Interviewer: What chemical problem does this site on the acyl-coenzyme A thioesterase THEM4 pose for a nanobody?

Designer: It mixes hydrophobic side chains, charges and exposed backbone, each calling for a different partner. Every structure and outcome here is computed, not measured.

Interviewer: The target is MTEPERNSETSDNARHTPISMDGNPTIDERANHCFGCGPANPQGLHLTFTTDTSNPEAITATCHFQLDRMHEGPPGHIHGGIVAALLDEAMSKLNRPLNVLAMTRHMEIDYLRPVPLYQPLVLIGRHLNRPAKDGTPGRKLFHQAEIQHSDGTVLARSKGLFIAIDEKLLFAAGITPPPA

The starting nanobody is QVQLVESGGGSVQAGGSLRLSCAASGSTFPIIFMGWFRQAPGKEREGVAALVLMYGETYYANSVKGRFTVSLDNAKNTVYLQMNSLKPEDTALYYCAAAEVELEEDGTAKLTEYWGQGTQVTVSA

Predicted starting complex, target first:
């Protein structure tokens, strides 16, 4: 259905977003079945992240985690596929603070040392860049993630390419990006 | 090729409740958004409640927070809108919408939107 034409901008039309869609969402735990972070996935990793957005060019997401035998690959160590899921989740967590919906397009992983079970580890995602196109943010987002031992030793590292979903298309569906 | 079928509209007195349903079928690619929009005669279409499935986030218009709840039944590909404490200003044609996304070979994310035909909600004083 086509929306009626709005007249002048004096009615806040430039700021006319769906009211509750201004960037303060309510999390619906029943809808989130993500294997990495979803609280409603009974077999998921249930990762929780703290984001640091104080420097918008270097946003980070940090998760302290520990896995047990259910995620074992080599004896005493986390399965390489689970390592990949951890790294992808950490990188994906950077998209929301950047006010972007994005999907993983490509990921490269370095398995530097075995990632142990049964002890606390640190998973860190870091935004690398989002190249501009004609002065506006481009569609490609580059992120990095690491799994570190508590002493700071890097055990695994990834680089990822994420593809932004065009916000104007979501606006046509009635979604407006949250304010900065 | 996604088809959205709304149901559950009707007439109710102020203070009453209705539950809208929207069943999705025919999806080929991941659906990343499902939501409810409404349009009263002579007014612009506005968002009411939505699920951004990619992040497990819900959004509500301020005028419906605390009264309306959106939820998803993944097994049935059905989104619901529970509307409580209805007011005459909630009277509108309610639409279900969904967005399907495909990553194309050239690295673009192609988003396709789908809309239902709408279901009327009428709230009398």
């Amino acid at each position: 259905m086509t929306e009626p034409e709005r007249n002048s901008e004096t009615s806040d039309n430039a700021r006319h977003t769906p009211i509750s869609m201004d960037g303060n969402p309510t999390i619906d735990e029943r809808a989130n079945h993500c294997f990495g972070c979803g609280p409603a996935n009974p077999q998921g990793l249930h990762l929780t992240f703290t984001t640091d957005t104080s420097n918008p060019e270097a946003i980070t997401a940090t998760c302290h985690f520990q896995l047990d035998r259910m995620h074992e690959g080599p004896p005493g160590h986390i399965h390489g596929g689970i390592v990949a899921a951890l790294l992808d989740e950490a990188m994906s967590k950077l998209n929301r603070p950047l006010n972007v919906l994005a999907m993983t397009r490509h990921m490269e992983i370095d398995y530097l040392r075995p990632v142990p079970l049964y002890q606390p580890l640190v998973l860190i995602g870091r935004h690398l860049n989002r190249p501009a196109k004609d002065g506006t943010p481009g569609r490609k987002l580059f992120h990095q993630a690491e799994i570190q031992h508590s002493d700071g030793t890097v055990l695994a590292r990834s680089k990822g390419l994420f593809i932004a979903i065009d916000e104007k298309l979501l606006f046509a569906a009635g979604i407006t990006p949250p304010p900065a | 090729q996604v088809q959205l079928v709304e149901s559950g509209g009707g007439s109710v007195q102020a203070g009453g409740s209705l539950r809208l349903s929207c069943a999705a079928s025919g999806s080929t690619f991941p659906i990343i958004f499902m939501g409810w929009f409404r349009q009263a005669p002579g007014k612009e279409r506005e968002g009411v409640a939505a699920l951004v499935l990619m992040y497990g986030e819900t959004y509500y218009a301020n005028s419906v927070k605390g009264r309306f709840t959106v939820s998803l039944d993944n097994a049935k590909n059905t989104v619901y809108l529970q509307m409580n404490s209805l007011k005459p200003e909630d009277t509108a044609l309610y639409y279900c919408a969904a967005a399907e996304v495909e990553l194309e070979e050239d690295g673009t994310a192609k988003l396709t939107e789908y809309w239902g035909q709408g279901t009327q909600v009428t709230v009398s004083a």

Numbering is sequential along each chain, with no antibody scheme. Swaps are in the binder, and each mutant faces the best design so far, the parent. Would Gly56→His with Glu113→Asp make binding worse or better?

Designer: Better, by prediction, so both stay. In CDR2, His56 trades glycine's backbone hydrogen bond to target Asp28 for packing against target Ala31 and Asn32. In CDR3, Glu113 has no steady partner, whereas the shorter Asp113 forms a salt bridge with target Arg15. Either could explain the gain.

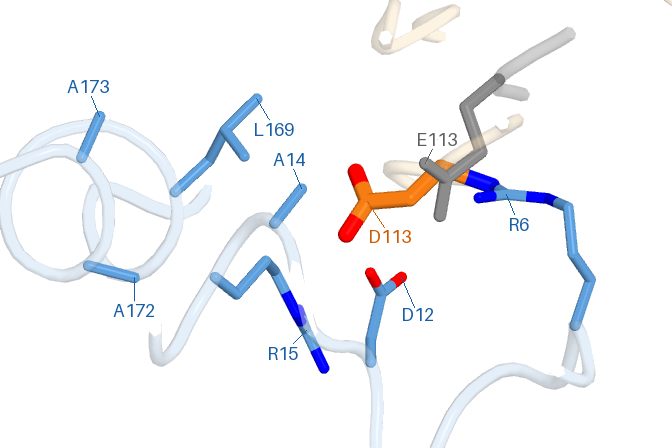
Glu113→Asp near target Arg15, with the old side chain gray, the new one orange and target residues blue. These views use one predicted model apiece and draw its polar contacts as dashes; a bond that most other predictions lack is treated as absent in the text.

Interviewer: Does Thr112→Val with Asp113→Ser tend to improve binding or spoil it?

Designer: It tends to spoil predicted binding. Neither residue at 112 steadily touches the target, while neutral Ser113 loses the Arg15 salt bridge, a plausible cause. The binder also shifts, and its framework loses contact with target Ala14 and Thr17.

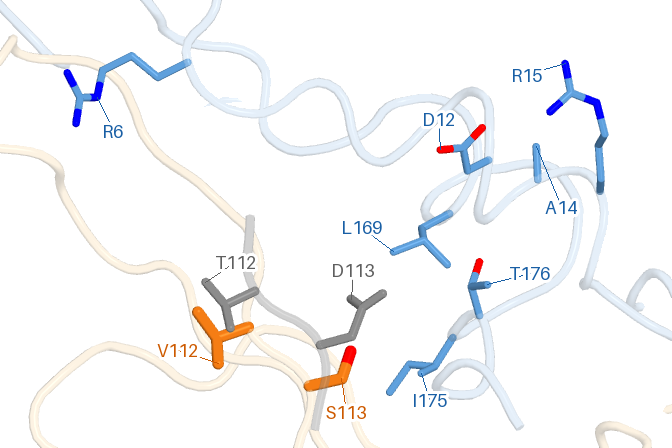
Asp113→Ser and Thr112→Val, with target Ala14, Arg15 and Leu169.

Interviewer: Does Glu57→Lys with Asp113→Ser favor binding or disfavor it?

Designer: The prediction disfavors it. Glu57 in CDR2 pairs with target Arg96; lysine reverses that charge and pairs with target Glu167 as the binder moves. Ser113 again gives up the Arg15 bridge, so the blame cannot be apportioned.

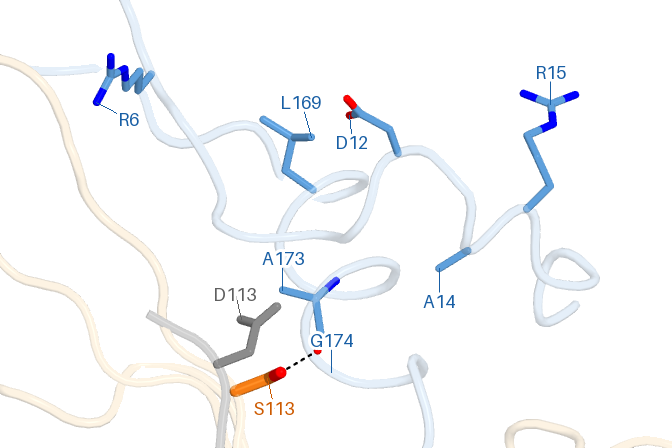
Asp113→Ser, with target Arg15, Leu169 and Ala173.

Interviewer: True or false: Glu57→Arg with Leu111→Phe would favor binding.

Designer: False; predicted binding is far worse. In the parent, Glu57 pairs with target Arg96, and CDR3's Leu111 rests on target Ile165, Asp166 and Leu169. Charge repulsion and crowding are both possible, but the mutant cannot be placed reliably enough to read its contacts.

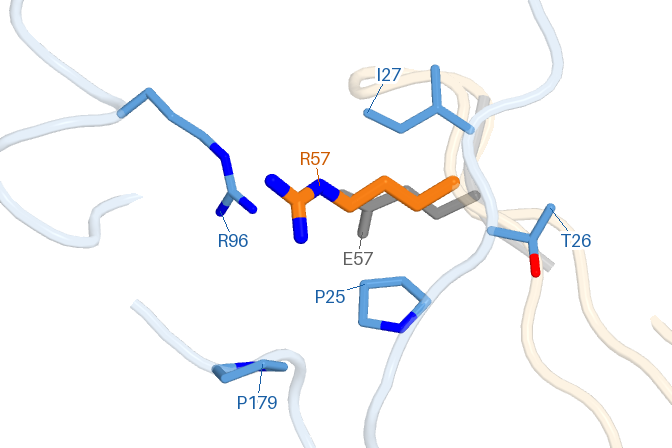
Glu57→Arg, with target Pro25, Ile27 and Arg96.

Interviewer: I need a binder at least as good as the parent. Does Met54→Phe with Leu111→Ile clear that bar?

Designer: No, it is predicted to fall short. In CDR2, Phe54 keeps methionine's contact with target Leu101 and adds Met103. Ile111, however, retains only Ile165 of leucine's three target partners. Branching nearer the backbone may cost it reach.

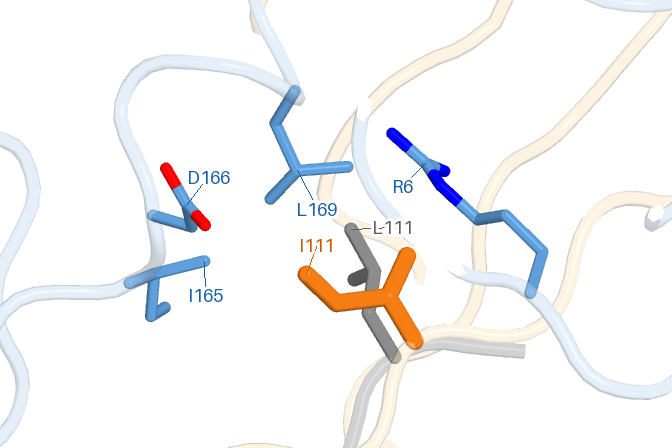
Leu111→Ile, with target Ile165, Asp166 and Leu169.

Interviewer: After Tyr59→Lys and Thr112→Ile, does it bind more or less avidly?

Designer: Far less avidly, as modelled. Tyr59 in CDR2 lies against target Gly23, Pro25 and Ile175 and hydrogen-bonds to Arg96. Lysine reaches only target Met21, and the binder shifts. Position 112 still lacks a steady partner, so losing the tyrosine is the likelier cause.

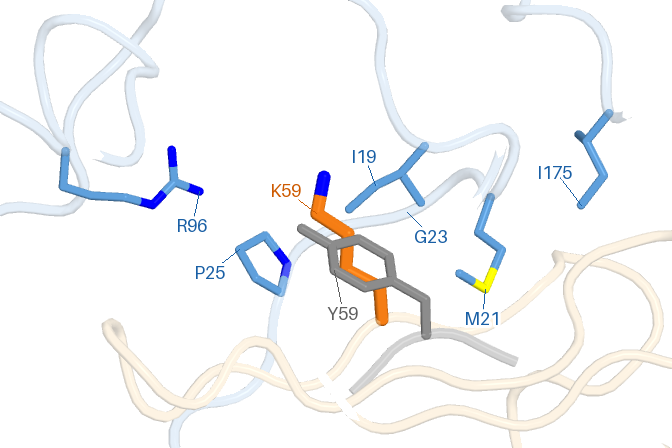
Tyr59→Lys, with target Met21, Gly23, Pro25 and Arg96.

Interviewer: Hypothetically, would Thr58→Ile with Ala99→Trp make binding worse or better?

Designer: Better, in the prediction, and this becomes the parent. Ile58 preserves threonine's backbone hydrogen bond to target Thr26. In CDR3, Ala99 grazes target Leu169, while Trp99 has no steady contact. These contacts don't explain the gain. It may be indirect, since binder Phe33 now meets target Leu101, and binder Leu103 meets target Met103.

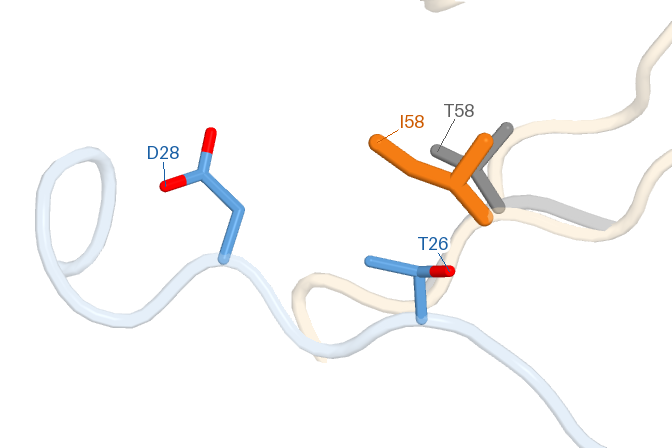
Thr58→Ile, with target Thr26 and Asp28.

Interviewer: Does Ile58→Val with Tyr59→Trp improve binding or spoil it?

Designer: It is expected to spoil it. Val58 keeps the backbone bond to target Thr26, and Trp59 adds target Pro177 and Pro178 to tyrosine's contacts. But the binder shifts, and its Tyr60 and Lys65 lose target Asp22. The larger ring may fit only by displacing its neighbors.

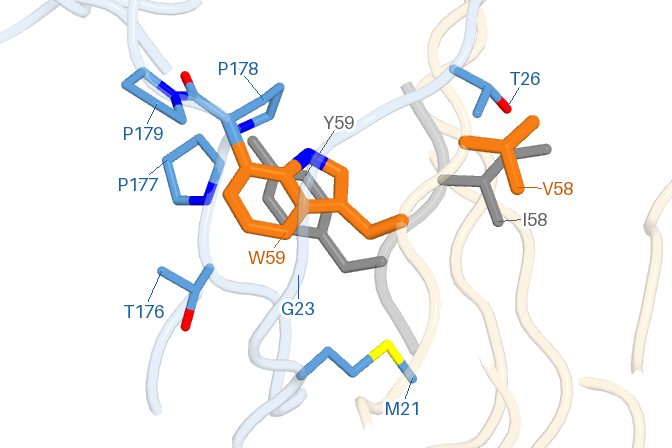
Tyr59→Trp and Ile58→Val, with target Met21, Thr26, Pro177 and Pro178.

Interviewer: Is binding favored or disfavored by Glu57→Asp with Ala109→Leu?

Designer: Disfavored, computationally. The shorter Asp57 still pairs with target Arg96 but loses Ile27. In CDR3, Leu109 adds target Ile163 to alanine's contact with Ile165, yet the binder moves and its Leu103 leaves target Met103. Lost reach at 57 or extra bulk at 109 could be responsible.

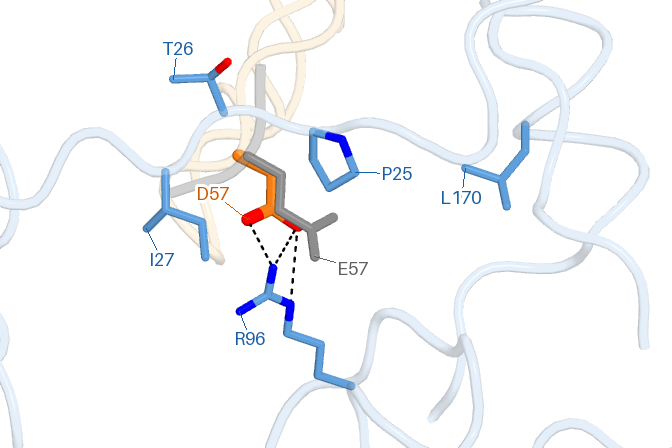
Glu57→Asp, with target Pro25, Ile27 and Arg96.

Interviewer: True or false: His56→Gly with Glu57→Tyr would favor binding over the parent.

Designer: False; the modelled loss is large. Gly56 keeps the backbone bond that histidine now makes to target Asp28, but loses its packing and hydrogen bond with Asn32. Tyr57 retains target Pro25 and Ile27 and adds Pro178, yet offers Arg96 only a hydrogen bond in place of a salt bridge. Both losses may matter.

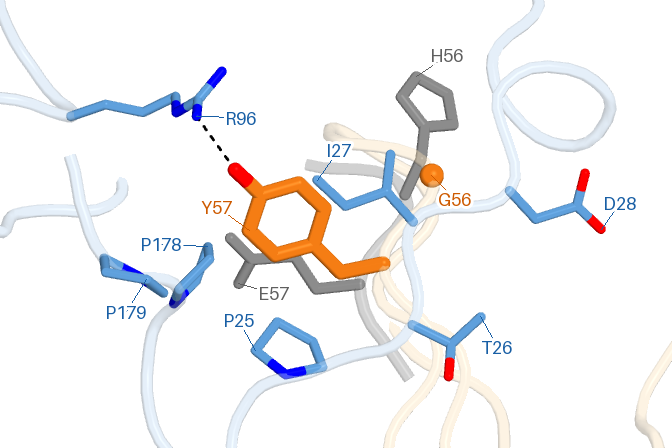
Glu57→Tyr and His56→Gly, with target Pro25, Ile27, Asp28 and Arg96.

Interviewer: Is Tyr55→Ser with Glu105→Asn at least as good as the parent?

Designer: Yes, it roughly matches it in prediction, though the parent stays. Tyr55 in CDR2 covers target Arg96 and Leu101 and hydrogen-bonds to the Val100 backbone; serine merely brushes the first two. The ring therefore seems dispensable. CDR3's position 105 bonds to target Arg105 through its own backbone, which asparagine preserves.

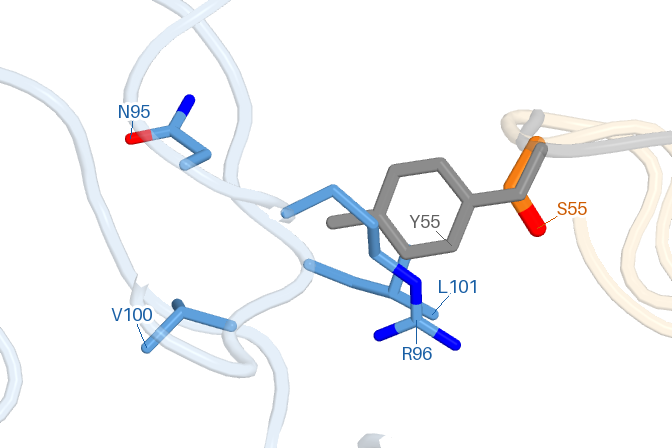
Tyr55→Ser, with target Arg96, Val100 and Leu101.

Interviewer: With Asp106→Ser and Thr112→Ser, is binding more or less avid?

Designer: Apparently neither; predicted binding looks unchanged, and neither swap is kept. Asp106 in CDR3 makes a backbone hydrogen bond to target Arg139, which serine only skims. Position 112 remains without a steady partner. New contacts in the shifted pose, including binder Gly47 with target Thr17, may compensate.

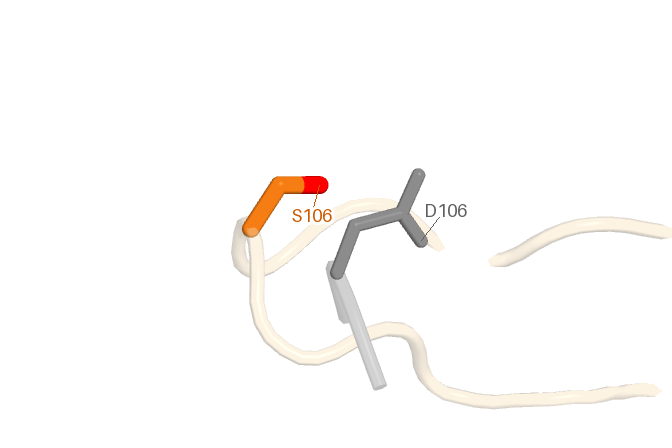
Asp106→Ser, with no target residue near enough to be drawn.

Interviewer: Would Trp99→Leu with Val101→Trp leave binding worse or better?

Designer: Far worse, by prediction. Leu99 gains a contact with target Leu169, and Trp101 in CDR3 touches target Met103 and Ile165, just as valine does. But the binder shifts, and its Phe33 and Leu103 lose the contacts that arrived with Ile58 and Trp99. Position 101 may be crowded, or Trp99 may support the loop.

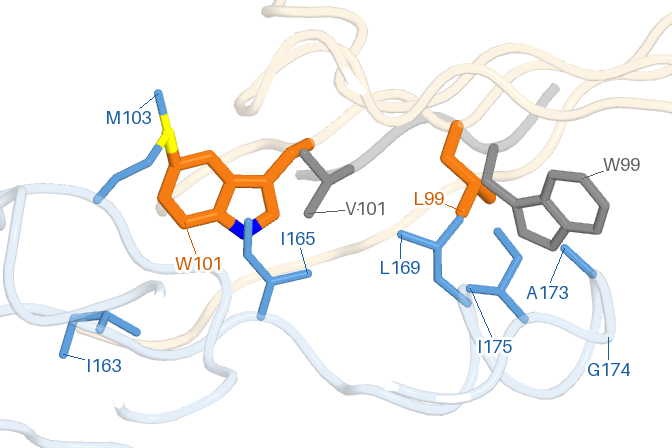
Val101→Trp and Trp99→Leu, with target Met103, Ile165 and Leu169.

Interviewer: Does Tyr55→Arg with Gly107→Asp tend to improve binding or spoil it?

Designer: It tends to improve predicted binding, and both carry forward. Arg55 still lies against target Arg96 and Leu101, but loses the Val100 bond and brings like charges together. In CDR3, Asp107 keeps glycine's backbone bond to target Arg139, adds salt bridges to Arg105 and Lys140, and contacts Ile163. Aspartate looks the likelier contributor, though no mutant isolates it.

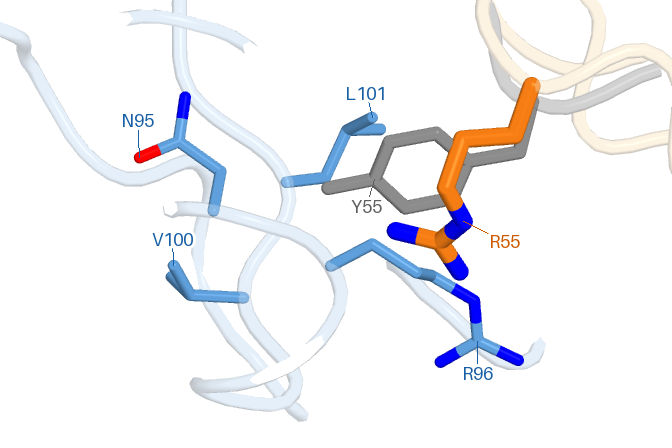
Tyr55→Arg, with target Arg96, Val100 and Leu101.

Interviewer: Does Met54→Leu with Asp113→Ile favor or disfavor binding?

Designer: It disfavors it, as computed. Met54 now spans target Leu101 and Met103, while leucine reaches only Leu101. Asp113 has no steady partner in this parent, and isoleucine just grazes target Pro4. Thinner packing around target Met103, which binder Leu103 also leaves, may explain the drop.

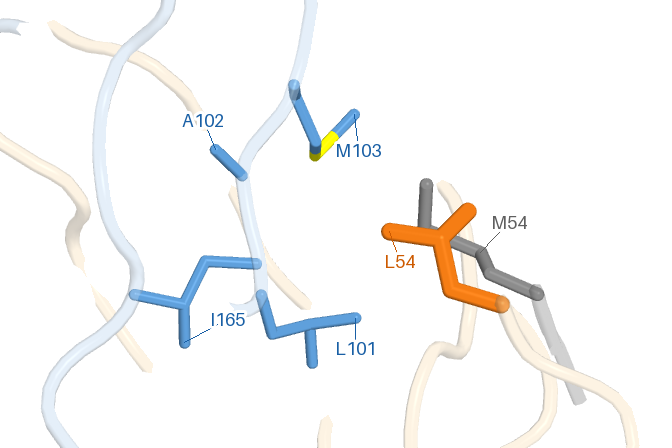
Met54→Leu, with target Leu101 and Met103.

Interviewer: True or false: Phe33→Tyr with Leu103→Asp would favor binding.

Designer: False; predicted binding falls sharply. In CDR1, Tyr33 keeps phenylalanine's contacts with target Leu101 and Leu170 but loses Ile165. In CDR3, Asp103 gives up leucine's packing on target Met103 and Ile163 for a salt bridge to Arg105. Both put polar groups by a hydrophobic patch, and the bridge probably cannot repay that cost.

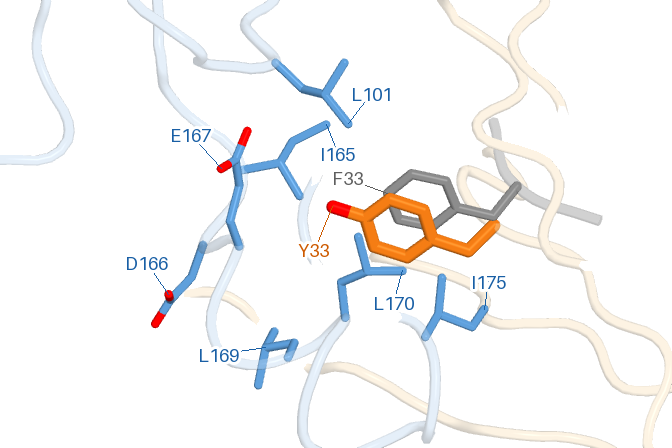
Phe33→Tyr, with target Leu101, Ile165 and Leu170.

Interviewer: Does His56→Trp with Ala109→Phe at least match the parent?

Designer: No, the prediction falls short. Trp56 keeps histidine's bonds to target Asp28 and Asn32 and adds Ala31. Phe109 spreads beyond target Ile165 to Met103, Ile163, Ala164 and Leu169. Yet the binder shifts, and its Ile32, Met54 and Glu57 each lose a hydrophobic partner, suggesting that the new bulk displaces existing packing.

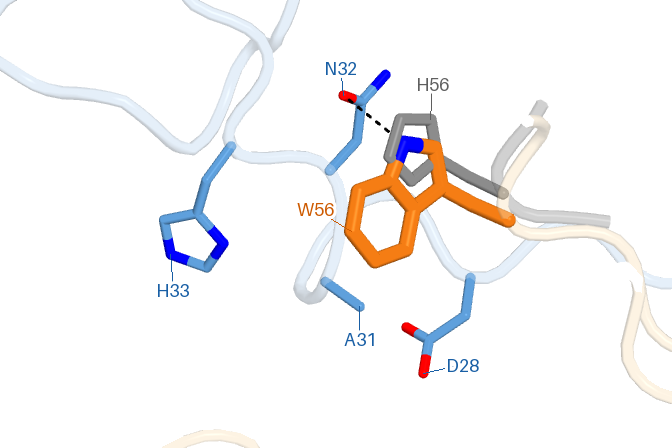
His56→Trp, with target Asp28, Ala31 and Asn32.

Interviewer: Which design is best overall?

Designer: The one carrying Tyr55→Arg, Gly56→His, Thr58→Ile, Ala99→Trp, Gly107→Asp and Glu113→Asp. It is predicted to bind far better than the start, with a confidently modelled interface.

Its sequence is QVQLVESGGGSVQAGGSLRLSCAASGSTFPIIFMGWFRQAPGKEREGVAALVLMRHEIYYANSVKGRFTVSLDNAKNTVYLQMNSLKPEDTALYYCAAWEVELEEDDTAKLTDYWGQGTQVTVSA

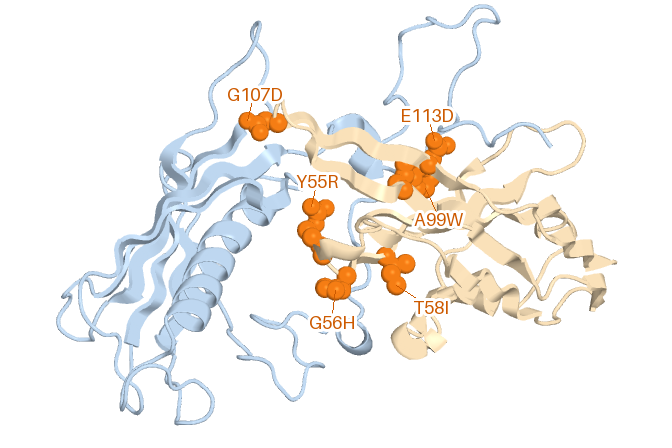
The final complex, with the target pale blue, the binder pale orange and side chains that differ from the start as orange spheres.

Interviewer: So what does this target want from a binder?

Designer: The predictions favor hydrophobic side chains over target Leu101, Met103, Ile163, Ile165 and Leu169, supplied by binder Phe33, Met54, Val101, Leu103, Ala109 and Leu111. They favor acids facing the target's basic residues: Glu57 at Arg96, and Asp107 between Arg105 and Lys140. CDR2 also bonds backbone to backbone with target Thr26 and Asp28, while His56 meets target Asn32 and Tyr59 meets target Pro25. Binder positions 55, 105 and 106 seem more tolerant.

Since the swaps come in pairs, the cautions are inferences: avoid replacing Glu57 or Tyr59, making 33 or 103 polar, or enlarging 101 or 109. Extra contacts often come with worse predicted binding when they disturb those already in place.